An arginine in a glycine-rich loop marked this site on a bacterial methyltransferase type 11 domain-containing protein. The protein was the target of a 67-residue minibinder, which was edited one variant at a time. Every structure and effect described here came from computer prediction, and none was confirmed by experiment.

Target sequence: MSLSNHYEHFAAAFVRGKLGIDGTDEEVLEQAGELRLHRFKRSNQLPRVRKVLGTLHGLAPERLLDLGTGRGVFLWPLLEEFPELEVTCVDVLDYRVADLQALSRGGLSRVTALNCPLEAMPFADREFPVVTMLEVLEHTPDPLRALTEVSRVCDRSLIVSVPSHEDDNPEHLHLFNSNQLKSWLQSLGFARVKLDGVLNHIVVLAQR

Starting binder: QLTLAERRLAYLRRLGDPAAIELFLRMRAESEREGISDYEFVFRFLDVMADLADASGSDDGDYYYDN

Here is the predicted structure of the unmutated complex.
């Protein structure tokens, strides 16, 4: 597979961390072997990702907690557009966290990752100035309980995205109403809640 | 109530994608032997499907990019 259309610096960090090897980005990528690097392919950025990145430029965070980082569809463009940003990633899936931790071992030290459930995170109250939770809430069994813990760790701004319309995705447990999301977030202490429709998704900015 | 794996399999059968069904069933059998949870198995399967979409050069890989 050609790597010409990839986030090569992040892919190289991943290869270093997964294989325990040193070298330049080019050298380690040549040694990737059978490691699957498809997640680092540059793709058209999803409209909701572009919206969130635009919002983040306005907030200018120095630290950010990303919940449910997954394959890095948001993470790679985030790290590229905000080269000084420190990002903490949370995921409940051990194998995904291990892959993200490989980035740090491979030289991308501004990324840290840990495995914990959204309902009980090992962070202090208001530890993170900005928190992102993109396409996660619809997978949770108790969304309000999850939002309550997310609200606890968030100091200033929370950005959430969820599908806006019923779809046939079998992993989506909930379809959220905009008024319900706004009401929940206001009850959790976010005085300003803005919601935008973005190509079949709702993107929410909730600020204290 | 259907598990997440059962829901995904029903979806794949509705689409009629025999290669995806074969991969799903093979990975499910491996996951059961390794004691991997229903939740983790489904997302491992989806990660593989996303990789395959990316490898094909398809711009339609967005379906498998939940985040």

The binder's third helix ran past that arginine, R71, and the target's R36, H38, L93, Y95 and R96. Its first helix met a target loop bearing D168, P170 and E171, and its tail reached toward the target's H139. Each variant was built on the best design so far, the current lead, and compared with it.

The first variant combined D47R and V48A in the third helix. The binder's D47 had formed a salt bridge with the target's R96, hydrogen-bonded to Y95 and rested against R71, while V48 had no lasting contact. The variant ranked far worse and could not be placed reliably on the target. Putting a positive charge among the target's arginines was the likely cause, although V48A was not tested separately.

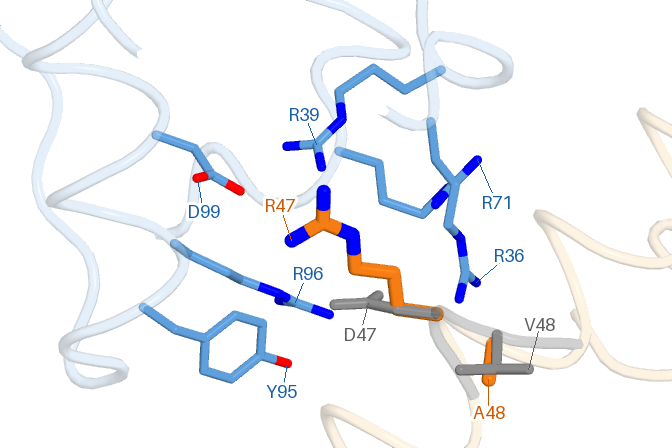
D47R and V48A, overlaid on the earlier pose near the target's R36, R71, Y95 and R96, with old side chains gray, new ones orange and target residues blue. These views use one predicted model apiece and draw its polar contacts as dashes; the text counts only contacts that most of the models share.

F43H in the third helix came with Y63D in the tail. F43 had lain against the target's L93, R96 and E171, with a backbone hydrogen bond to Y95; Y63 had no regular partner. The ranking hardly moved, and the starting design remained the current lead. Histidine kept the L93 and Y95 contacts but lost the others, suggesting that a smaller ring could serve here.

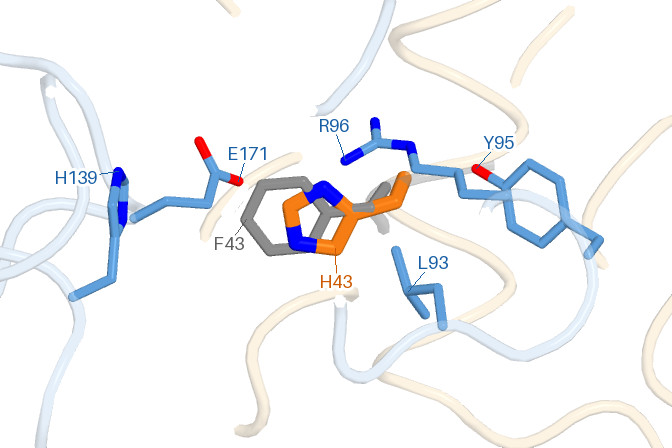
F43H with the target's L93, Y95, R96, H139 and E171.

In the first helix, R7K was paired with Y11Q. R7 had leaned on the target's P170 and hydrogen-bonded to its backbone, and Y11 had covered D168 and P170. The pair was predicted to stabilize the complex, and the variant became the current lead. K7 still touched P170 and Q11 touched D168, while the binder's L4 gained contact with P170 and its R14 formed a salt bridge with D168. The smaller side chains may have let the helix settle against this loop, but neither edit could be credited alone.

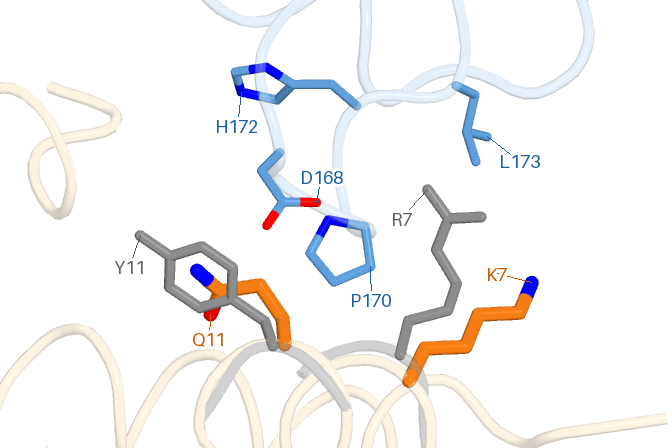
R7K and Y11Q beside the target's D168, P170 and H172.

The next variant carried F43Y and V48E. In the current lead, F43 touched the target's L93, R96, H139 and E171, and V48 was not engaged. This design ranked better, and both edits were carried forward. Y43 gave up the R96 contact but added a hydrogen bond to H139, and E48 formed a salt bridge with the target's R36. Either could explain the gain, since tyrosine adds a hydroxyl while keeping the ring, and glutamate complements a basic surface.

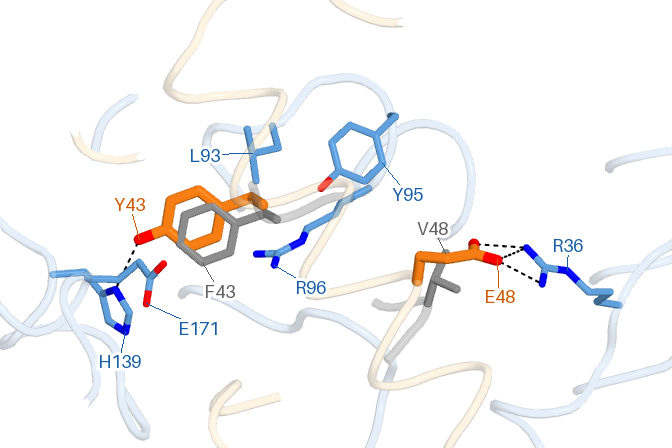
F43Y and V48E with the target's R36, L93, Y95, H139 and E171.

E40Y altered the third helix and N67T the tip of the tail. E40 had rested on the target's L93 and Y95, and N67 had hydrogen-bonded to the backbone of G68. Together they ranked worse and were dropped. Y40 kept its neighbors and added a hydrogen bond to the target's D94, but the binder's Y39 lost L93, and T67 only grazed the surface. The new ring may have disturbed Y39, though the tail edit could also have contributed.

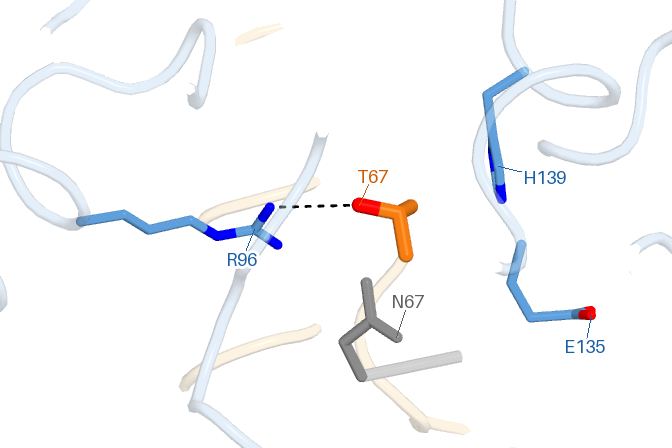
N67T near the target's R96, E135 and H139, with the old binder overlaid on the new pose.

A50F and N67E replaced an alanine that sat against the target's R71 and the asparagine bonded to G68. The prediction was a strongly destabilized complex. F50 still touched R71, and E67 gained a salt bridge with the target's R96 and a backbone hydrogen bond to H139. However, the binder's Y43 lost its packing against H139, and L46 lost E171. A bulky ring in place of a methyl group may have pushed the helix out of its fit.

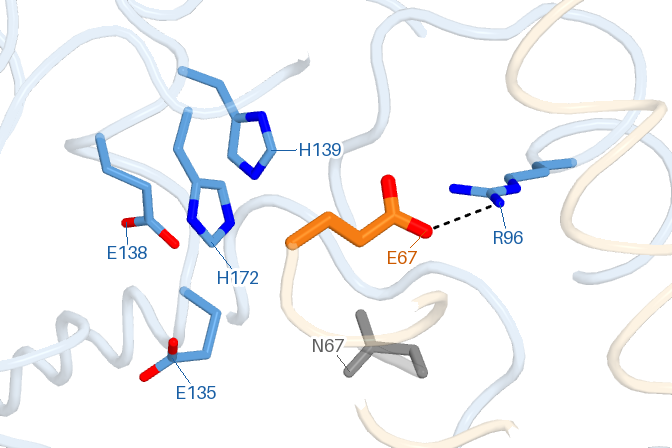
N67E near the target's R96, E135, E138 and H139, with the old binder overlaid on the new pose.

D62E and N67R both lay in the tail, where D62 had only brushed the target's L46 and N67 had bonded to G68. This variant ranked level with the current lead, which was kept. E62 found no lasting partner and R67 made only faint contact with the target's E135. The G68 hydrogen bond therefore appeared dispensable.

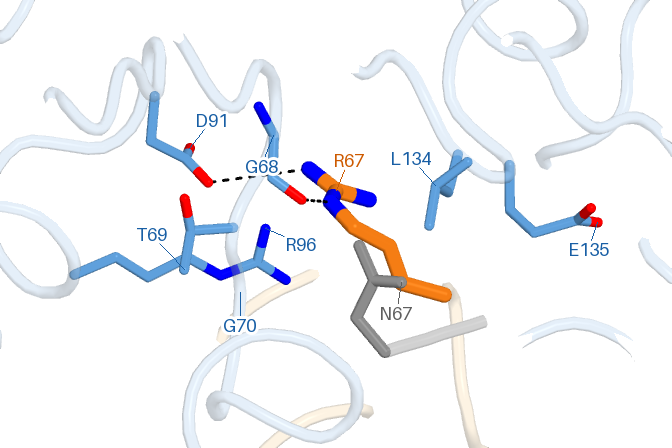
N67R with the target's G68, R96, L134 and E135.

K7L and Y39F changed residues that had touched the target's P170 and L93, respectively. Predicted stability was essentially unchanged, and neither edit was adopted. L7 stayed against P170, and F39 reached both V92 and L93 of the target. These contacts were probably mainly nonpolar, with little need for the lysine's charge or the tyrosine's hydroxyl.

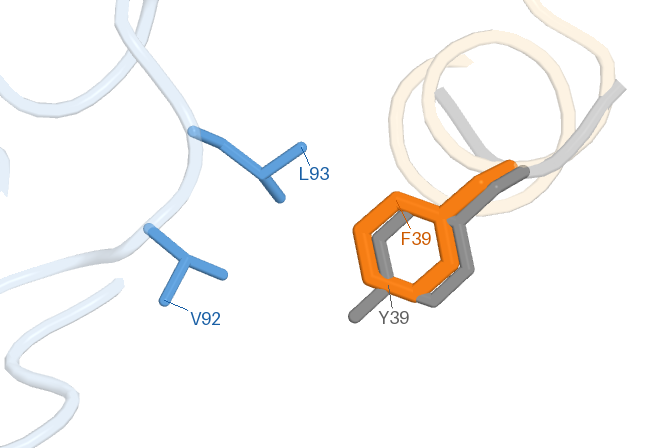
Y39F beside the target's V92 and L93.

Q11H was tried with D66V. Q11 had lain against the target's D168 and P170. D66 had hydrogen-bonded to H139 and H172 and made a backbone hydrogen bond with R48, but sat near the like-charged E138. The variant ranked about the same, so the current lead stood. H11 added hydrogen bonding to D168, whereas V66 held no persistent contact. Gains may have offset losses, or the D66 bonds may have been worth little beside a repelling glutamate.

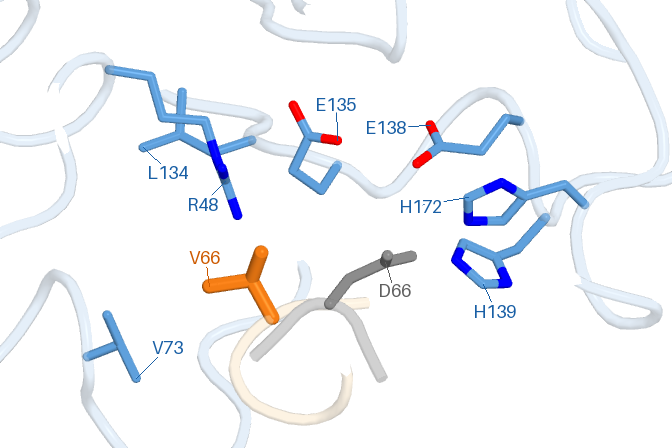
D66V with the target's R48, E138, H139 and H172.

L52T and A55E fell toward the end of the third helix. L52 had skimmed the target's R36, and A55 had rested on H38 with a backbone hydrogen bond to K41. The edits were predicted to destabilize the complex and were discarded. E55 gained a salt bridge with R36 and a hydrogen bond to H38, yet the binder's D51 and D54 lost their packing against R71 and H38, respectively. The new bonds may have come at the neighbors' expense, and threonine also suits a helix less well than leucine.

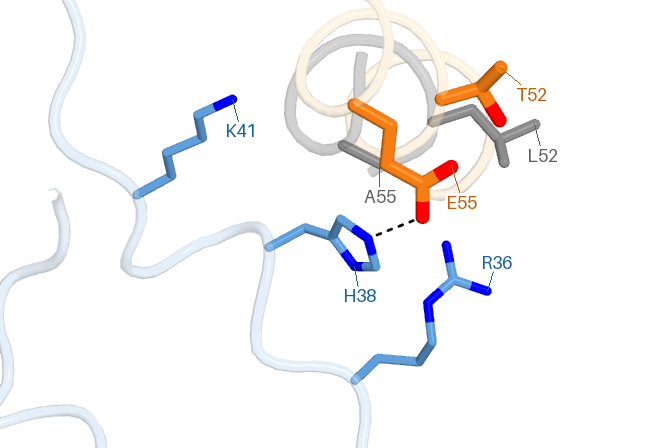
A55E and L52T near the target's R36, H38 and K41.

V42M, at a third-helix position touching the target's E171, was joined by D66N, at the aspartate bonded to H139 and H172. A worse ranking followed. M42 scarcely reached E171, N66 had no regular partner, and the binder's L4 and Q11 lost contact with E171 and P170, respectively. Because D66V had shed the same tail bonds without a net cost, methionine disturbing the fit at this loop was the likelier explanation, though an unproven one.

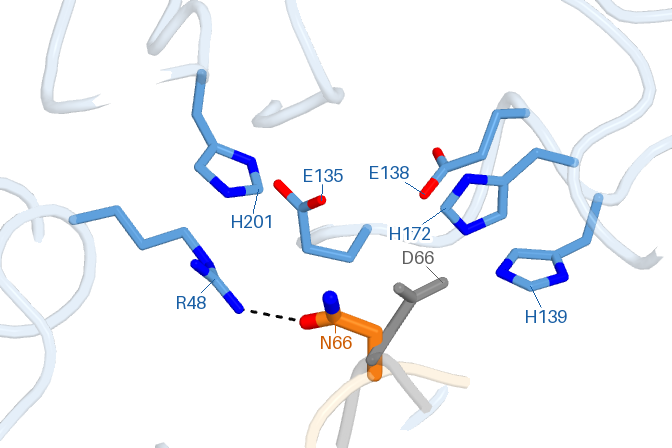
D66N with the target's R48, E138, H139 and H172.

D51Q and D54Q exchanged third-helix aspartates for neutral amides. D51 had formed salt bridges with the target's R36 and R71, D54 had paired with R71, and both had touched H38. The variant ranked far below the current lead. Q51 only grazed its surroundings, while Q54 hydrogen-bonded to R71 and the H38 backbone. Neutral hydrogen bonds apparently could not replace charge pairing on this basic patch.

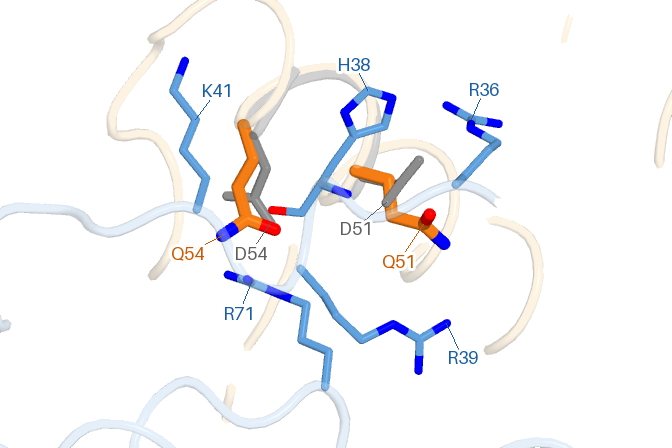
D51Q and D54Q among the target's R36, H38, K41 and R71.

D62Y and Y64A edited tail positions with little at stake, as D62 had lightly touched the target's L46 and Y64 had no consistent contact. The ranking stayed about level, and the current lead was retained. Neither new residue engaged the target, suggesting that this stretch contributed little.

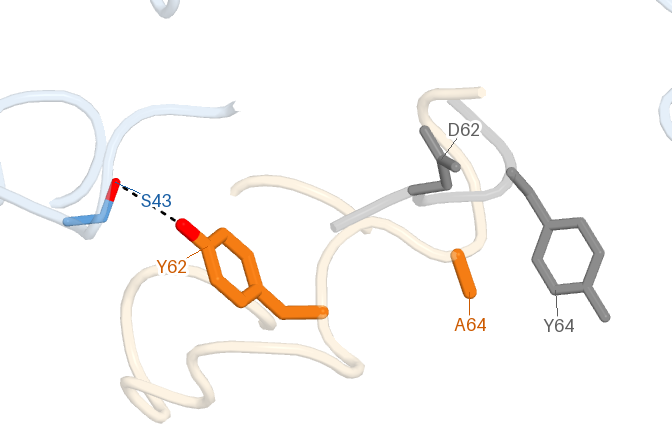
D62Y and Y64A near the target's S43, with the old binder overlaid on the new pose.

A50L and N67I placed larger nonpolar side chains at the positions facing the target's R71 and G68. They were predicted to destabilize the complex markedly. L50 touched R71, but the binder's D51 no longer lay against that arginine, and I67 merely brushed the target's E135. Taken with A50F, and with the tolerance of N67R, this pointed to limited room at position 50, although no variant isolated that effect.

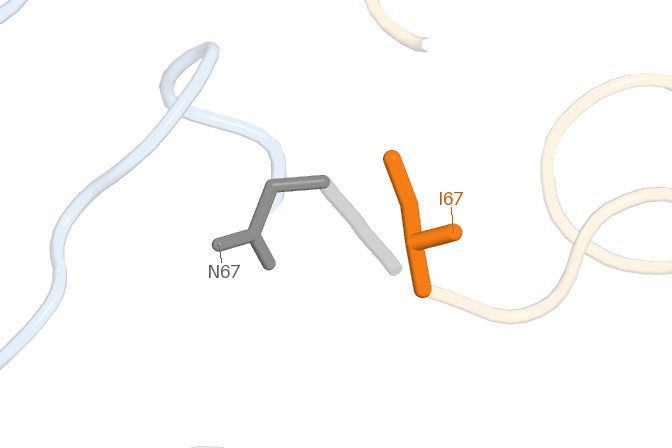
N67I, with the old binder overlaid on the new pose and no target residue near enough to draw.

D51T accompanied N67L, replacing the aspartate that bridged the target's R36 and R71 and the asparagine bonded to G68. This combination ranked far worse. T51 touched R36 and hydrogen-bonded to H38 but formed no salt bridge, and L67 made only slight contact with the target's N169. The binder shifted, and its Y43 parted from H139. Loss of the negative charge at position 51 plausibly loosened the helix's hold.

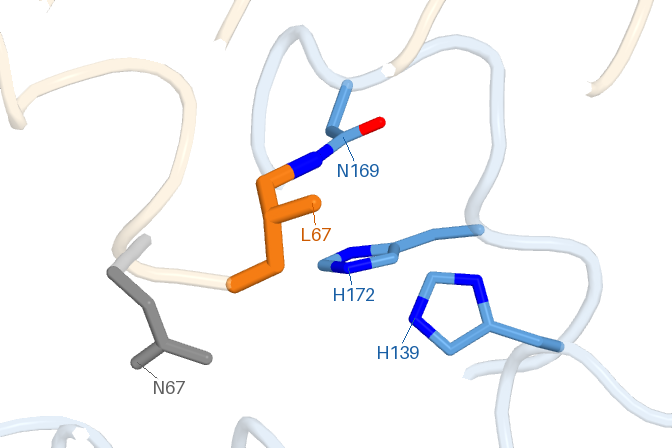
N67L near the target's H139, N169 and H172, with the old binder overlaid on the new pose.

R44Y in the third helix was combined with D59Q in the tail. R44 had lain along the target's Y95 and made a backbone hydrogen bond with it, while D59 had just grazed N44. The variant ranked much worse, with no trustworthy placement of the binder. A rigid ring may have fitted beside Y95 less well than a flexible arginine, but there were no dependable contacts to explain the result.

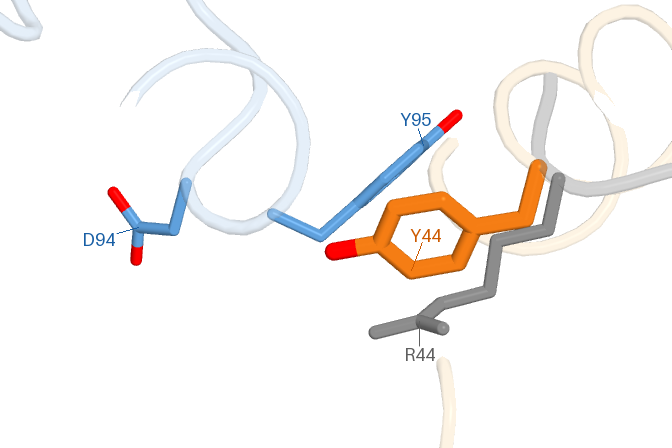
R44Y near the target's D94 and Y95, with the variant overlaid on the earlier pose.

R8M was paired with D47R. In the first helix, R8 had touched the target's P170 and formed a salt bridge with E171; D47 had bonded to Y95 and R96. The ranking fell steeply, and the binder's position was again uncertain. D47R had now given this result with different partners, strengthening the inference that a positive charge was unsuitable opposite R96. The separate cost of R8M remained unknown.

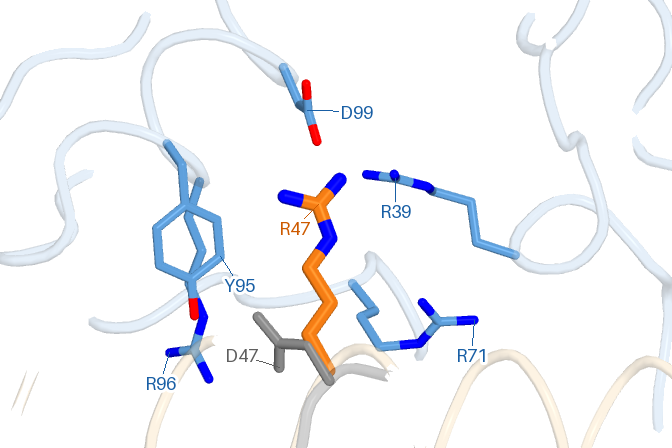
D47R near the target's R71, Y95 and R96, with the variant overlaid on the earlier pose.

D51R and Y64P changed the aspartate paired with the target's R36 and R71 and a tail tyrosine with no lasting contact. Predicted stability dropped sharply. R51 sat close to the like-charged R36, the binder moved, and its Y43 and L46 lost their packing against H139 and E171, respectively. Repulsion was the probable cause, consistent with the other replacements of D51, though proline could also have altered the tail.

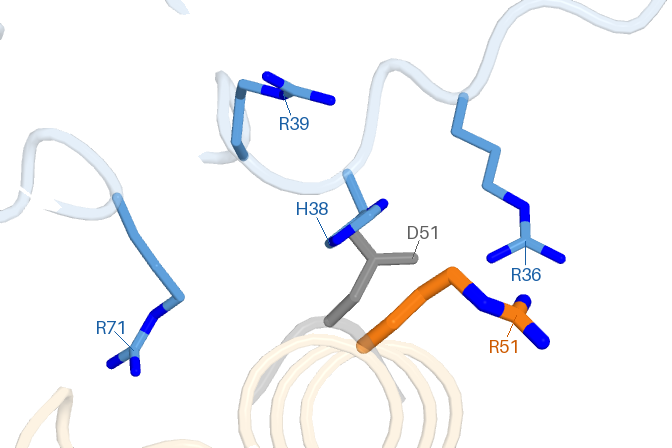
D51R among the target's R36, H38, R39 and R71.

The best design overall carried R7K, Y11Q, F43Y and V48E. It ranked far better than the starting binder, and its interface was predicted with confidence.

Final binder: QLTLAEKRLAQLRRLGDPAAIELFLRMRAESEREGISDYEFVYRFLDEMADLADASGSDDGDYYYDN

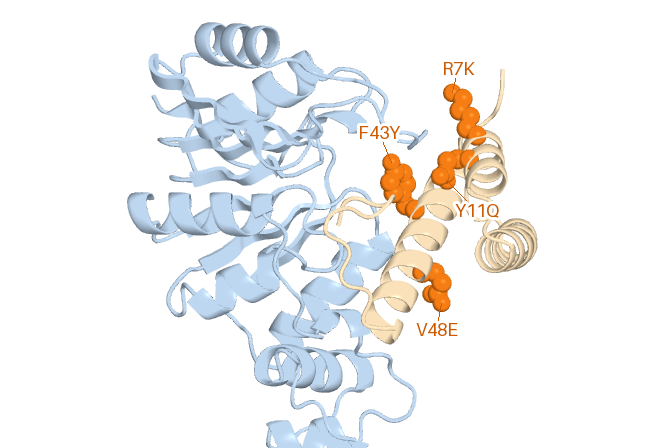
The whole final complex, with the target pale blue, the binder pale orange and side chains that differ from the start shown as orange spheres.

For this target, the predictions favored an acidic face on the binder's third helix: D47 opposite the target's R96 and Y95, D51 between R36 and R71, D54 beside R71, and E48 reaching R36. They favored a ring at binder position 43, with tyrosine able to bond to the target's H139. Along the target's D168, P170 and E171, the preferred first helix had K7 and Q11, with R8 and R14 supplying salt bridges. Binder positions 7, 11 and 39 and much of the tail accepted some alternatives.

Since edits came in pairs, the evidence for individual positions was indirect. It argued most strongly against positive charge at binder positions 47 and 51, against neutralizing D51 and D54, and against enlarging A50. It more tentatively favored keeping the binder's E40, V42, R44, L52 and A55, and it warned against counting a new bond as progress when neighboring contacts were lost.